Target, a BolA family transcriptional regulator from a Planctomycetota bacterium: MMTPQEIDDRVKGVLPDAEVDVVDTRGDAQHWRVVVQSATFEGMSLIEQHKLVMSSLGDEIGKRMHAVEIKTIVRAG

Starting nanobody: QVQLQESGGGLVQAGGSLRLSCAASGNTSNILRMGWYRQAPGKEREFVASISRGGSTDYADSVKGRFTISRDNAKNTVYLQMNSLKPEDTAVYYCAVLRPEVGETLRAELYWGQGTQVTVSS

This is the structural model for those sequences.
Amino acid sequence: MMTPQEIDDRVKGVLPDAEVDVVDTRGDAQHWRVVVQSATFEGMSLIEQHKLVMSSLGDEIGKRMHAVEIKTIVRAG
Amino acid sequence: QVQLQESGGGLVQAGGSLRLSCAASGNTSNILRMGWYRQAPGKEREFVASISRGGSTDYADSVKGRFTISRDNAKNTVYLQMNSLKPEDTAVYYCAVLRPEVGETLRAELYWGQGTQVTVSS
């Protein structure tokens, strides 16, 4: 069963500086919204930012995660 | 939209075998994973098996060693070979695909077929 803490840990594994907000949108531990704010995103395209976050979650998407919505925010430095 | 068509369900005696197929059509670009879930009466839908675009497989513990998932990338079709069937495998089996939608946010969500009934009699 996926938890918000596990998602937070996975994202910070690829983005140690990230601020991560995780919401179980349906209360079923299967449908998630993840907002990631990081200075590491500076200079990256939106697609590159999304792919980086997806790399931390990709092995669970389609298994324990039935849906995830990812928003990335460039943190000004 | 992606469209999913399951086939191969039916009635089989315990110890028997069935092979399920699911063909994806419509917007099939960028499908990351295809898989199978099942739902028995009065229970929540549970994961059975999935296969990635690159062929990496994963299985629920309850089916490991008995079920085999495979994929024909050219046909956007996933198969589930179910051997040594037990009455506990009785359920509606749903094909599912994971296809991301790109915009201001990335949405990755499972899309579901209509299901095919598998009934295993004792």

The site spanned the target's helical Leu46, His50 and Met54, its strand from Ala67 to Lys71, and loop residues including Arg26 and much of Gly58 to His66. The nanobody's CDR3 ran alongside the strand, where binder Leu106, Ala108 and Leu110 formed backbone hydrogen bonds with target Ile70, Val68 and His66. Binder Tyr37, Phe47, Asp58 and Trp112 met the target's loop. Numbering is sequential along each chain and follows no antibody scheme.

All structures and outcomes here were computed, and none was measured in an assay. Each mutant was compared with the parent, meaning the best design up to that point.

The first mutant carried Arg33→Lys in CDR1, and the predicted effect was positive. The arginine had made no lasting contact, whereas the lysine hydrogen-bonded to the backbone of target Gly58 and Ile61. Its compact ammonium group probably reached those carbonyls more easily than the broad guanidinium had. This mutant became the parent.

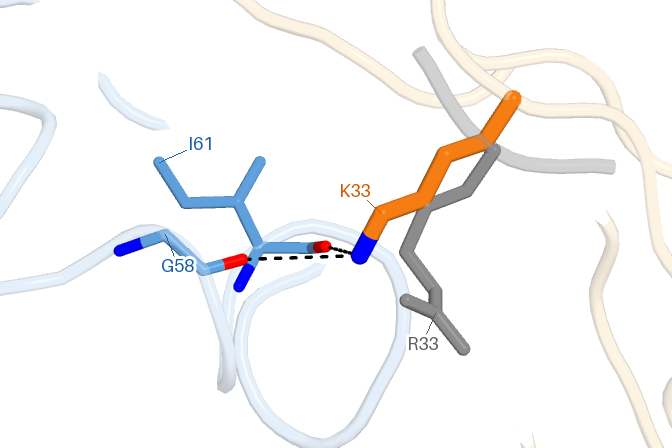
Arg33→Lys near target Gly58 and Ile61, with the old side chain in gray, the new one in orange and target residues in blue. Here and below, any dashes link polar atoms that lie close in one sampled model; the text goes by what most predictions agree on, which may be fewer bonds.

Leu98→Val, Leu106→Ser and Leu110→Met, all in CDR3, were strongly disfavored by the calculation. No reliable pose emerged, and the parent was kept. Its Leu98 had rested on target Ile61, Leu106 on His50, Met54 and Ile70, and Leu110 on Gly62 and His66. Disturbing this much nonpolar packing was a plausible cause, though no single mutation could be blamed.

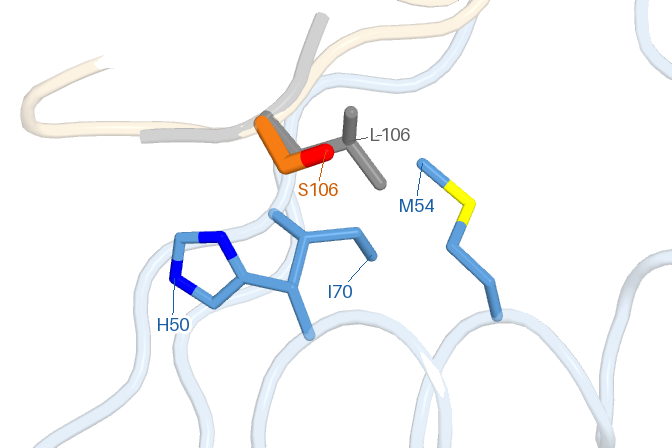
Leu106→Ser, with target His50, Met54 and Ile70.

The CDR3 combination Glu104→Gln, Arg107→Tyr and Glu109→Gly was predicted to destabilize the complex and was dropped. Gln104 only grazed the target's helix, as the glutamate had, and Tyr107 leaned on target Ala67 instead of Glu69. Gly109 gave up a salt bridge to target Arg26 and packing on Ala67. Binder Ala108 gained contact with target Met54, but binder Tyr37 and Phe47 both lost their hold on target Lys63. Glycine may have loosened the paired strand.

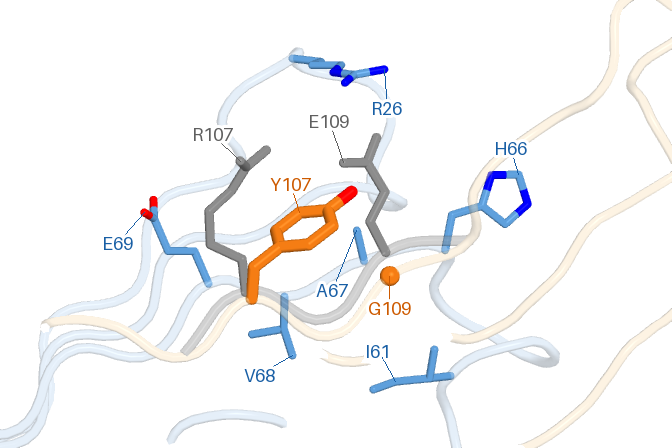
Arg107→Tyr and Glu109→Gly, with target Arg26, Ile61 and His66 to Glu69.

For Asp58→Leu in CDR2, with Leu106→Glu and Ala108→Ser in CDR3, the predicted effect was strongly negative. The mutant could not be placed with confidence and was discarded. It removed the aspartate that had formed a salt bridge with target Lys63 and made the paired strand more polar. Burying a carboxylate against target Met54 and Ile70 would probably be costly, although that mutation was not isolated.

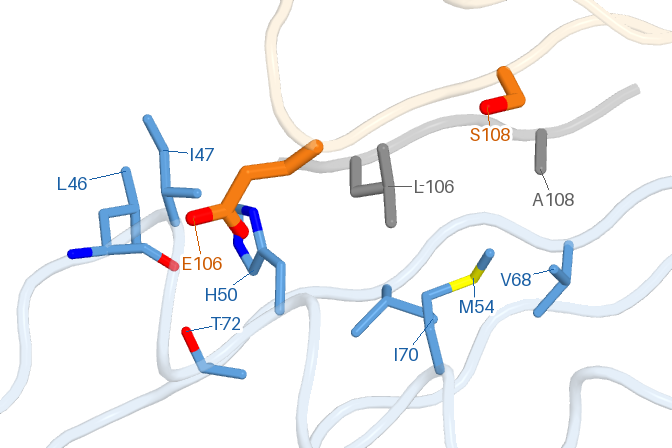
Leu106→Glu and Ala108→Ser laid onto the parent's pose, with target residues including His50, Met54, Val68 and Ile70.

Leu110→Phe alone was predicted to destabilize the complex severely, leaving no dependable pose and the parent in place. The leucine had packed against target Gly62 and His66 while its backbone bonded to His66. A rigid ring probably could not fit there without disturbing that end of the strand pairing.

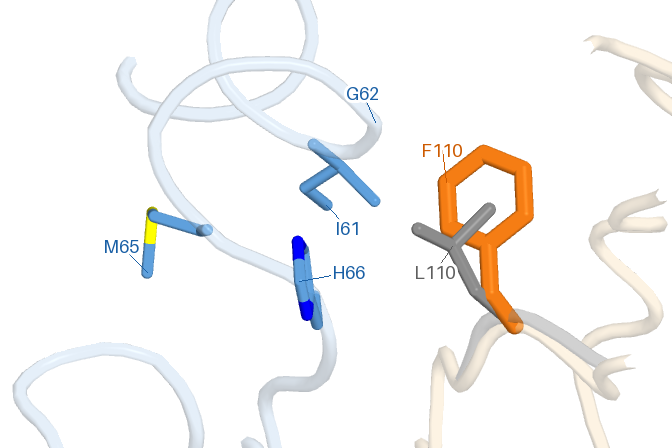
Leu110→Phe, with target Ile61, Gly62, Met65 and His66.

Another single CDR3 mutation, Leu98→Trp, was heavily disfavored by the calculation and was set aside. Leu98 had made a simple aliphatic contact with target Ile61, but the tryptophan mutant found no convincing position. The indole was likely too large for the space beside the target's loop.

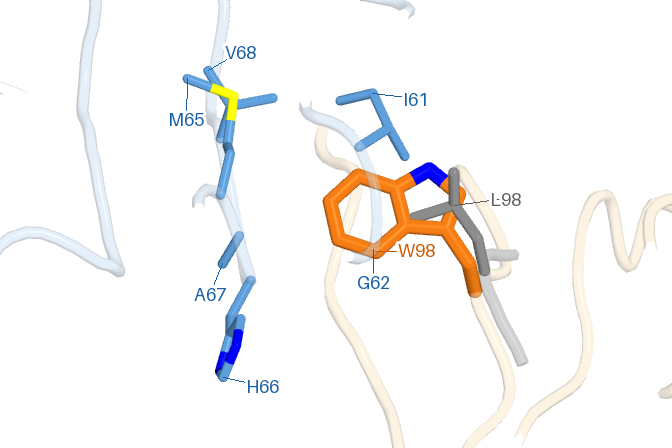
Leu98→Trp, with target Ile61, Gly62 and Met65 to Val68.

Thr105→Ser, Leu106→Lys and Leu110→Gln together had a large negative predicted effect. With no trustworthy pose for this mutant, the parent stayed. Serine kept the kind of hydroxyl that Thr105 had offered target Glu69. The other mutations put a charge and an amide where leucines had packed, which made them the likelier causes.

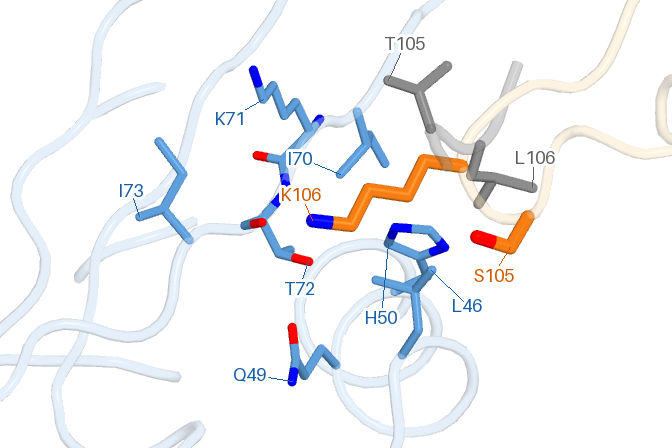
Leu106→Lys and Thr105→Ser laid onto the parent's pose, with target residues including His50, Ile70 and Lys71.

The calculation strongly disfavored Asp58→Phe combined with Arg107→Tyr and Leu110→Gln, so these were not retained. The binding mode became uncertain. The mutations removed the charge opposite target Lys63, the arginine lying on target Glu69 and the leucine against target Gly62 and His66, and their contributions could not be separated.

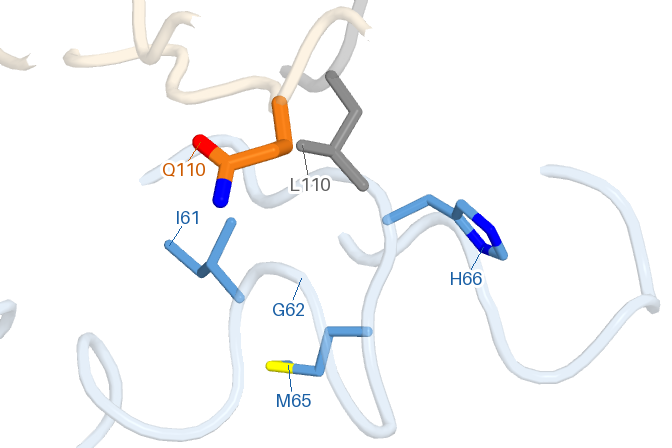
Leu110→Gln, with target Ile61, Gly62, Met65 and His66.

A CDR3 mutant with Gly103→Gln, Arg107→Glu and Leu110→Ile was predicted to destabilize the complex greatly. It yielded no credible pose and was dropped. Gly103 had only brushed target Leu46 and His50, but may have helped the loop turn. Glu107 would have faced a like charge on target Glu69, and isoleucine, branching nearer the backbone, may not have matched the fit of Leu110.

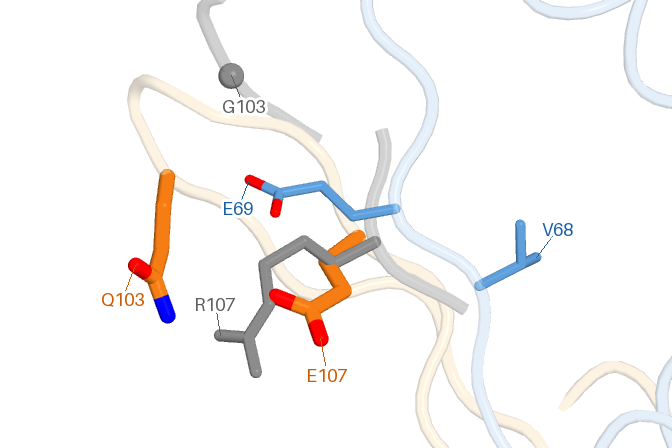
Arg107→Glu and Gly103→Gln laid onto the parent's pose, with target Val68 and Glu69.

With Asp58→Leu, Thr105→Ser and Ala108→Leu, the predicted effect was strongly positive. Ala108 had contributed only its backbone bond to target Val68. Leu108 kept that bond and also packed against target Met54, Ile61 and Val68. Leu58 traded the salt bridge for packing on target Asp59 and Lys63, while Ser105 still hydrogen-bonded to target Glu69 but left Lys71. Filling the hydrophobic patch was the most plausible source of the gain, though no mutant tested it alone. All three mutations passed into the new parent.

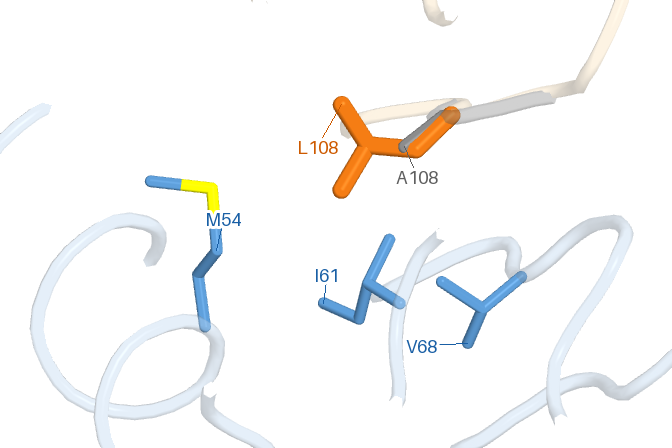
Ala108→Leu, with target Met54, Ile61 and Val68.

Lys33→Arg, Ser105→Thr and Arg107→Ile were disfavored by the calculation and left behind. In this parent, Lys33 had formed a salt bridge with target Asp59 and a hydrogen bond to the Ile61 backbone, whereas arginine again found no stable partner. Thr105 lost the hydrogen bond to target Glu69, and Ile107 packed on Glu69 without the salt bridge that Arg107 had made there. The change at position 33 agreed with the earlier single mutation.

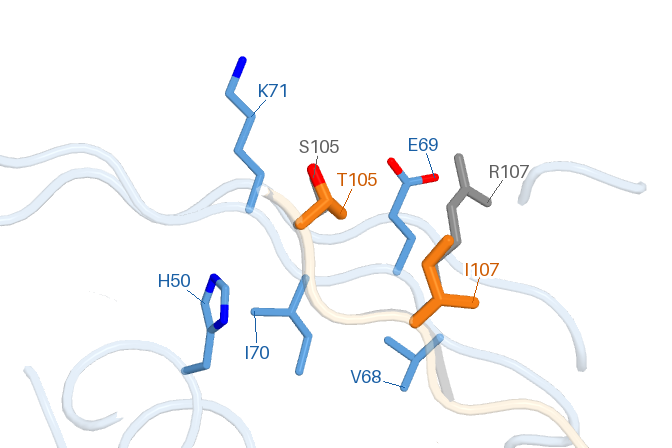
Ser105→Thr and Arg107→Ile, with target His50 and Val68 to Lys71.

Leu58→Val, Glu104→Asp and Leu110→Tyr gave a sharply negative predicted effect, with no well-defined pose, and the parent was unchanged. Leu58 had lain on target Asp59 and Lys63, and the backbone of Glu104 had bonded to target His50. Both side chains were shortened, but the ring at position 110 was the clearest suspect, given the result for phenylalanine alone.

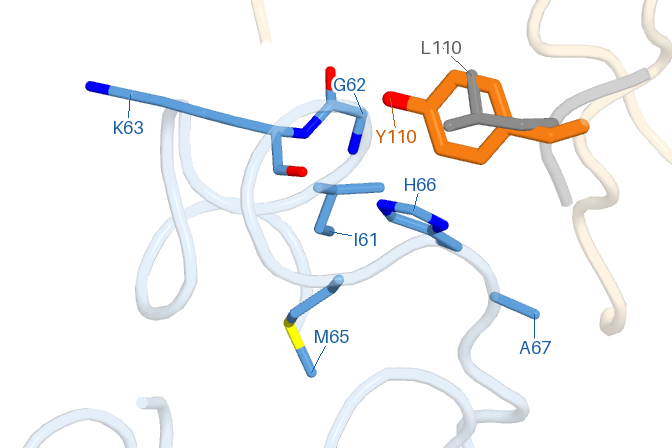
Leu110→Tyr laid onto the parent's pose, with target Ile61 to Lys63 and Met65 to Ala67.

The single mutation Leu106→Tyr was predicted to destabilize the complex markedly and was not kept. Tyrosine retained packing on target His50 and Met54 and the backbone bond to Ile70, but no longer packed on Ile70. New contacts from binder Ser105 to target Lys71 and binder Glu109 to target Arg26 did not compensate. The flat ring apparently suited the space between helix and strand less well than leucine.

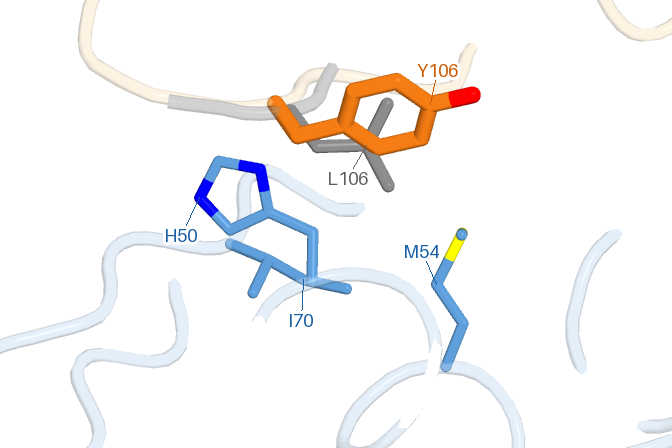
Leu106→Tyr, with target His50, Met54 and Ile70.

Pro100→Ala, Arg107→Ile and Glu109→Arg, all in CDR3, were predicted to stabilize the complex, and this mutant became the parent. The contacts did not explain the gain. Position 100 had no steady contact before or after, Ile107 packed on target Glu69 without the salt bridge, and Arg109 stayed on target Ala67 while bringing a like charge near Arg26. Replacing proline may have eased the loop's conformation, and isoleucine generally suits strands, but both ideas remained conjecture.

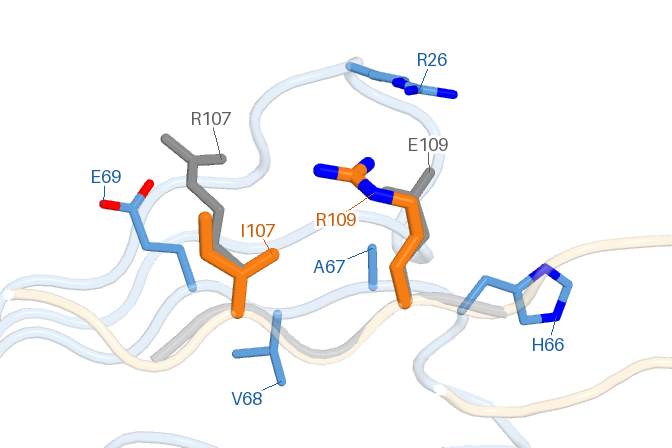
Glu109→Arg and Arg107→Ile, with target Arg26 and His66 to Glu69.

Leu32→Phe in CDR1, together with Glu104→Met and Arg109→Val, was strongly disfavored by the calculation and discarded. No pose could be trusted. Leu32 had made no persistent contact, Glu104 had bonded to target His50 through its backbone, and Arg109 had rested on target Ala67. These contacts offered little explanation, and altered loop shape was one possibility.

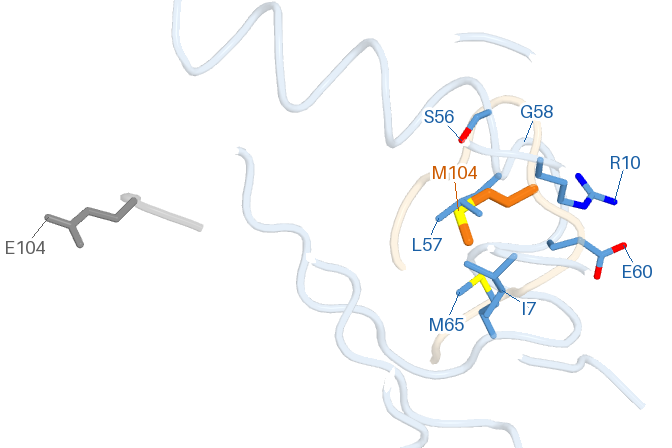
Glu104→Met laid onto the parent's pose, with target residues including Ser56, Leu57, Gly58 and Glu60.

For Leu106→Phe on its own, the predicted effect was large and negative, so leucine was retained. Phenylalanine still packed on target His50, Met54 and Ile70 and kept the backbone bond to Ile70. However, binder Glu104 lost its backbone bond to His50. As with tyrosine, the ring seemed a poorer fit, here perhaps displacing the neighboring stretch of CDR3.

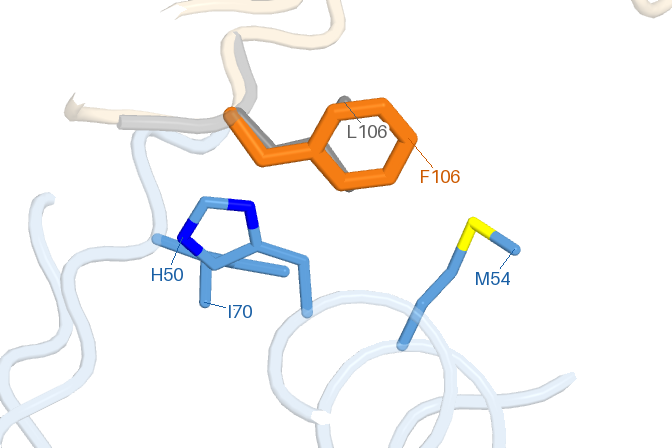
Leu106→Phe, with target His50, Met54 and Ile70.

Leu32→Phe, Glu104→Arg and Leu110→Phe were predicted to destabilize the complex substantially, and the parent stood. The mutant had no reliable placement. Phe110, replacing the leucine against target Gly62 and His66, had caused the same outcome alone in an earlier parent, so little could be learned about the other two mutations.

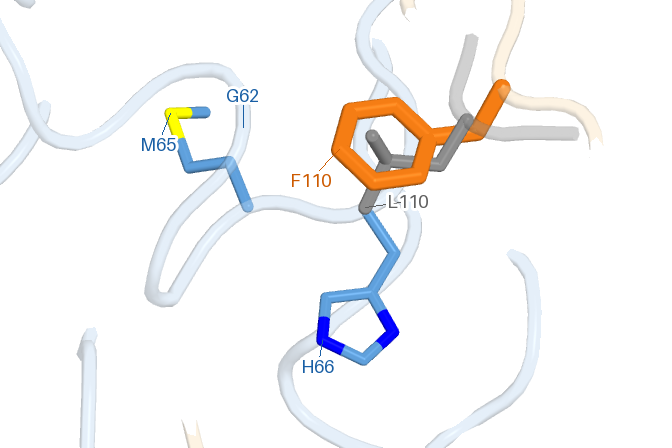
Leu110→Phe laid onto the parent's pose, with target Gly62, Met65 and His66.

The calculation heavily disfavored Lys33→Phe with Gly103→Lys and Ile107→Glu, and they were not adopted. Phe33 touched target Gly62 but could not supply the lysine's hydrogen bond to Ile61. Lys103 made no lasting contact, and Glu107 only skimmed target Val68 and Glu69, possibly through charge repulsion. Binder Tyr37, Leu58 and Glu104 also lost contacts with target Lys63, Asp59 and His50, respectively.

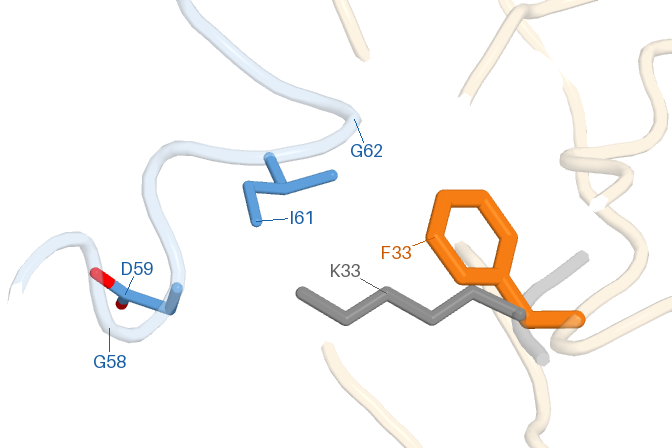
Lys33→Phe, with target Gly58, Asp59, Ile61 and Gly62.

The best design overall carried Arg33→Lys, Asp58→Leu, Pro100→Ala, Thr105→Ser, Arg107→Ile, Ala108→Leu and Glu109→Arg. It had a confidently modelled interface and was strongly favored over the starting nanobody by the calculation.

Final sequence: QVQLQESGGGLVQAGGSLRLSCAASGNTSNILKMGWYRQAPGKEREFVASISRGGSTLYADSVKGRFTISRDNAKNTVYLQMNSLKPEDTAVYYCAVLRAEVGESLILRLYWGQGTQVTVSS

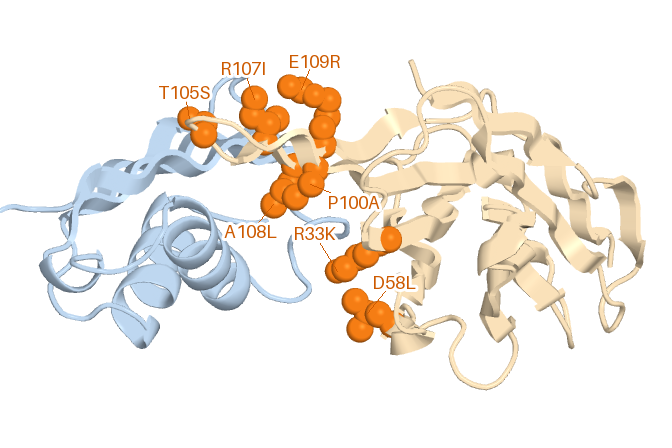
The final complex, with the target in pale blue, the binder in pale orange and side chains that differ from the start as orange spheres.

The predictions favored a CDR3 paired backbone to backbone with target His66, Val68 and Ile70, carrying leucines at binder positions 106, 108 and 110. These covered target His50, Met54, Ile61, Val68 and Ile70 and the Gly62 and His66 edge of the loop, with binder Leu98 adding to the cover on Ile61. Aromatic rings at 98, 106 and 110 were disfavored even as single mutations, and polar replacements at 106 and 110 appeared only in strongly disfavored combinations.

Around this core, the predictions favored binder Lys33 over arginine for bonding to the target's loop backbone. The best design also kept a hydroxyl at 105 for target Glu69, and framework Tyr37, Phe47 and Trp112 against the loop. Salt bridges from binder positions 58, 107 and 109 appeared dispensable, although both mutants that placed glutamate at 107, opposite target Glu69, were disfavored. Above all, the calculations favored well-fitted aliphatic side chains along an undisturbed strand pairing.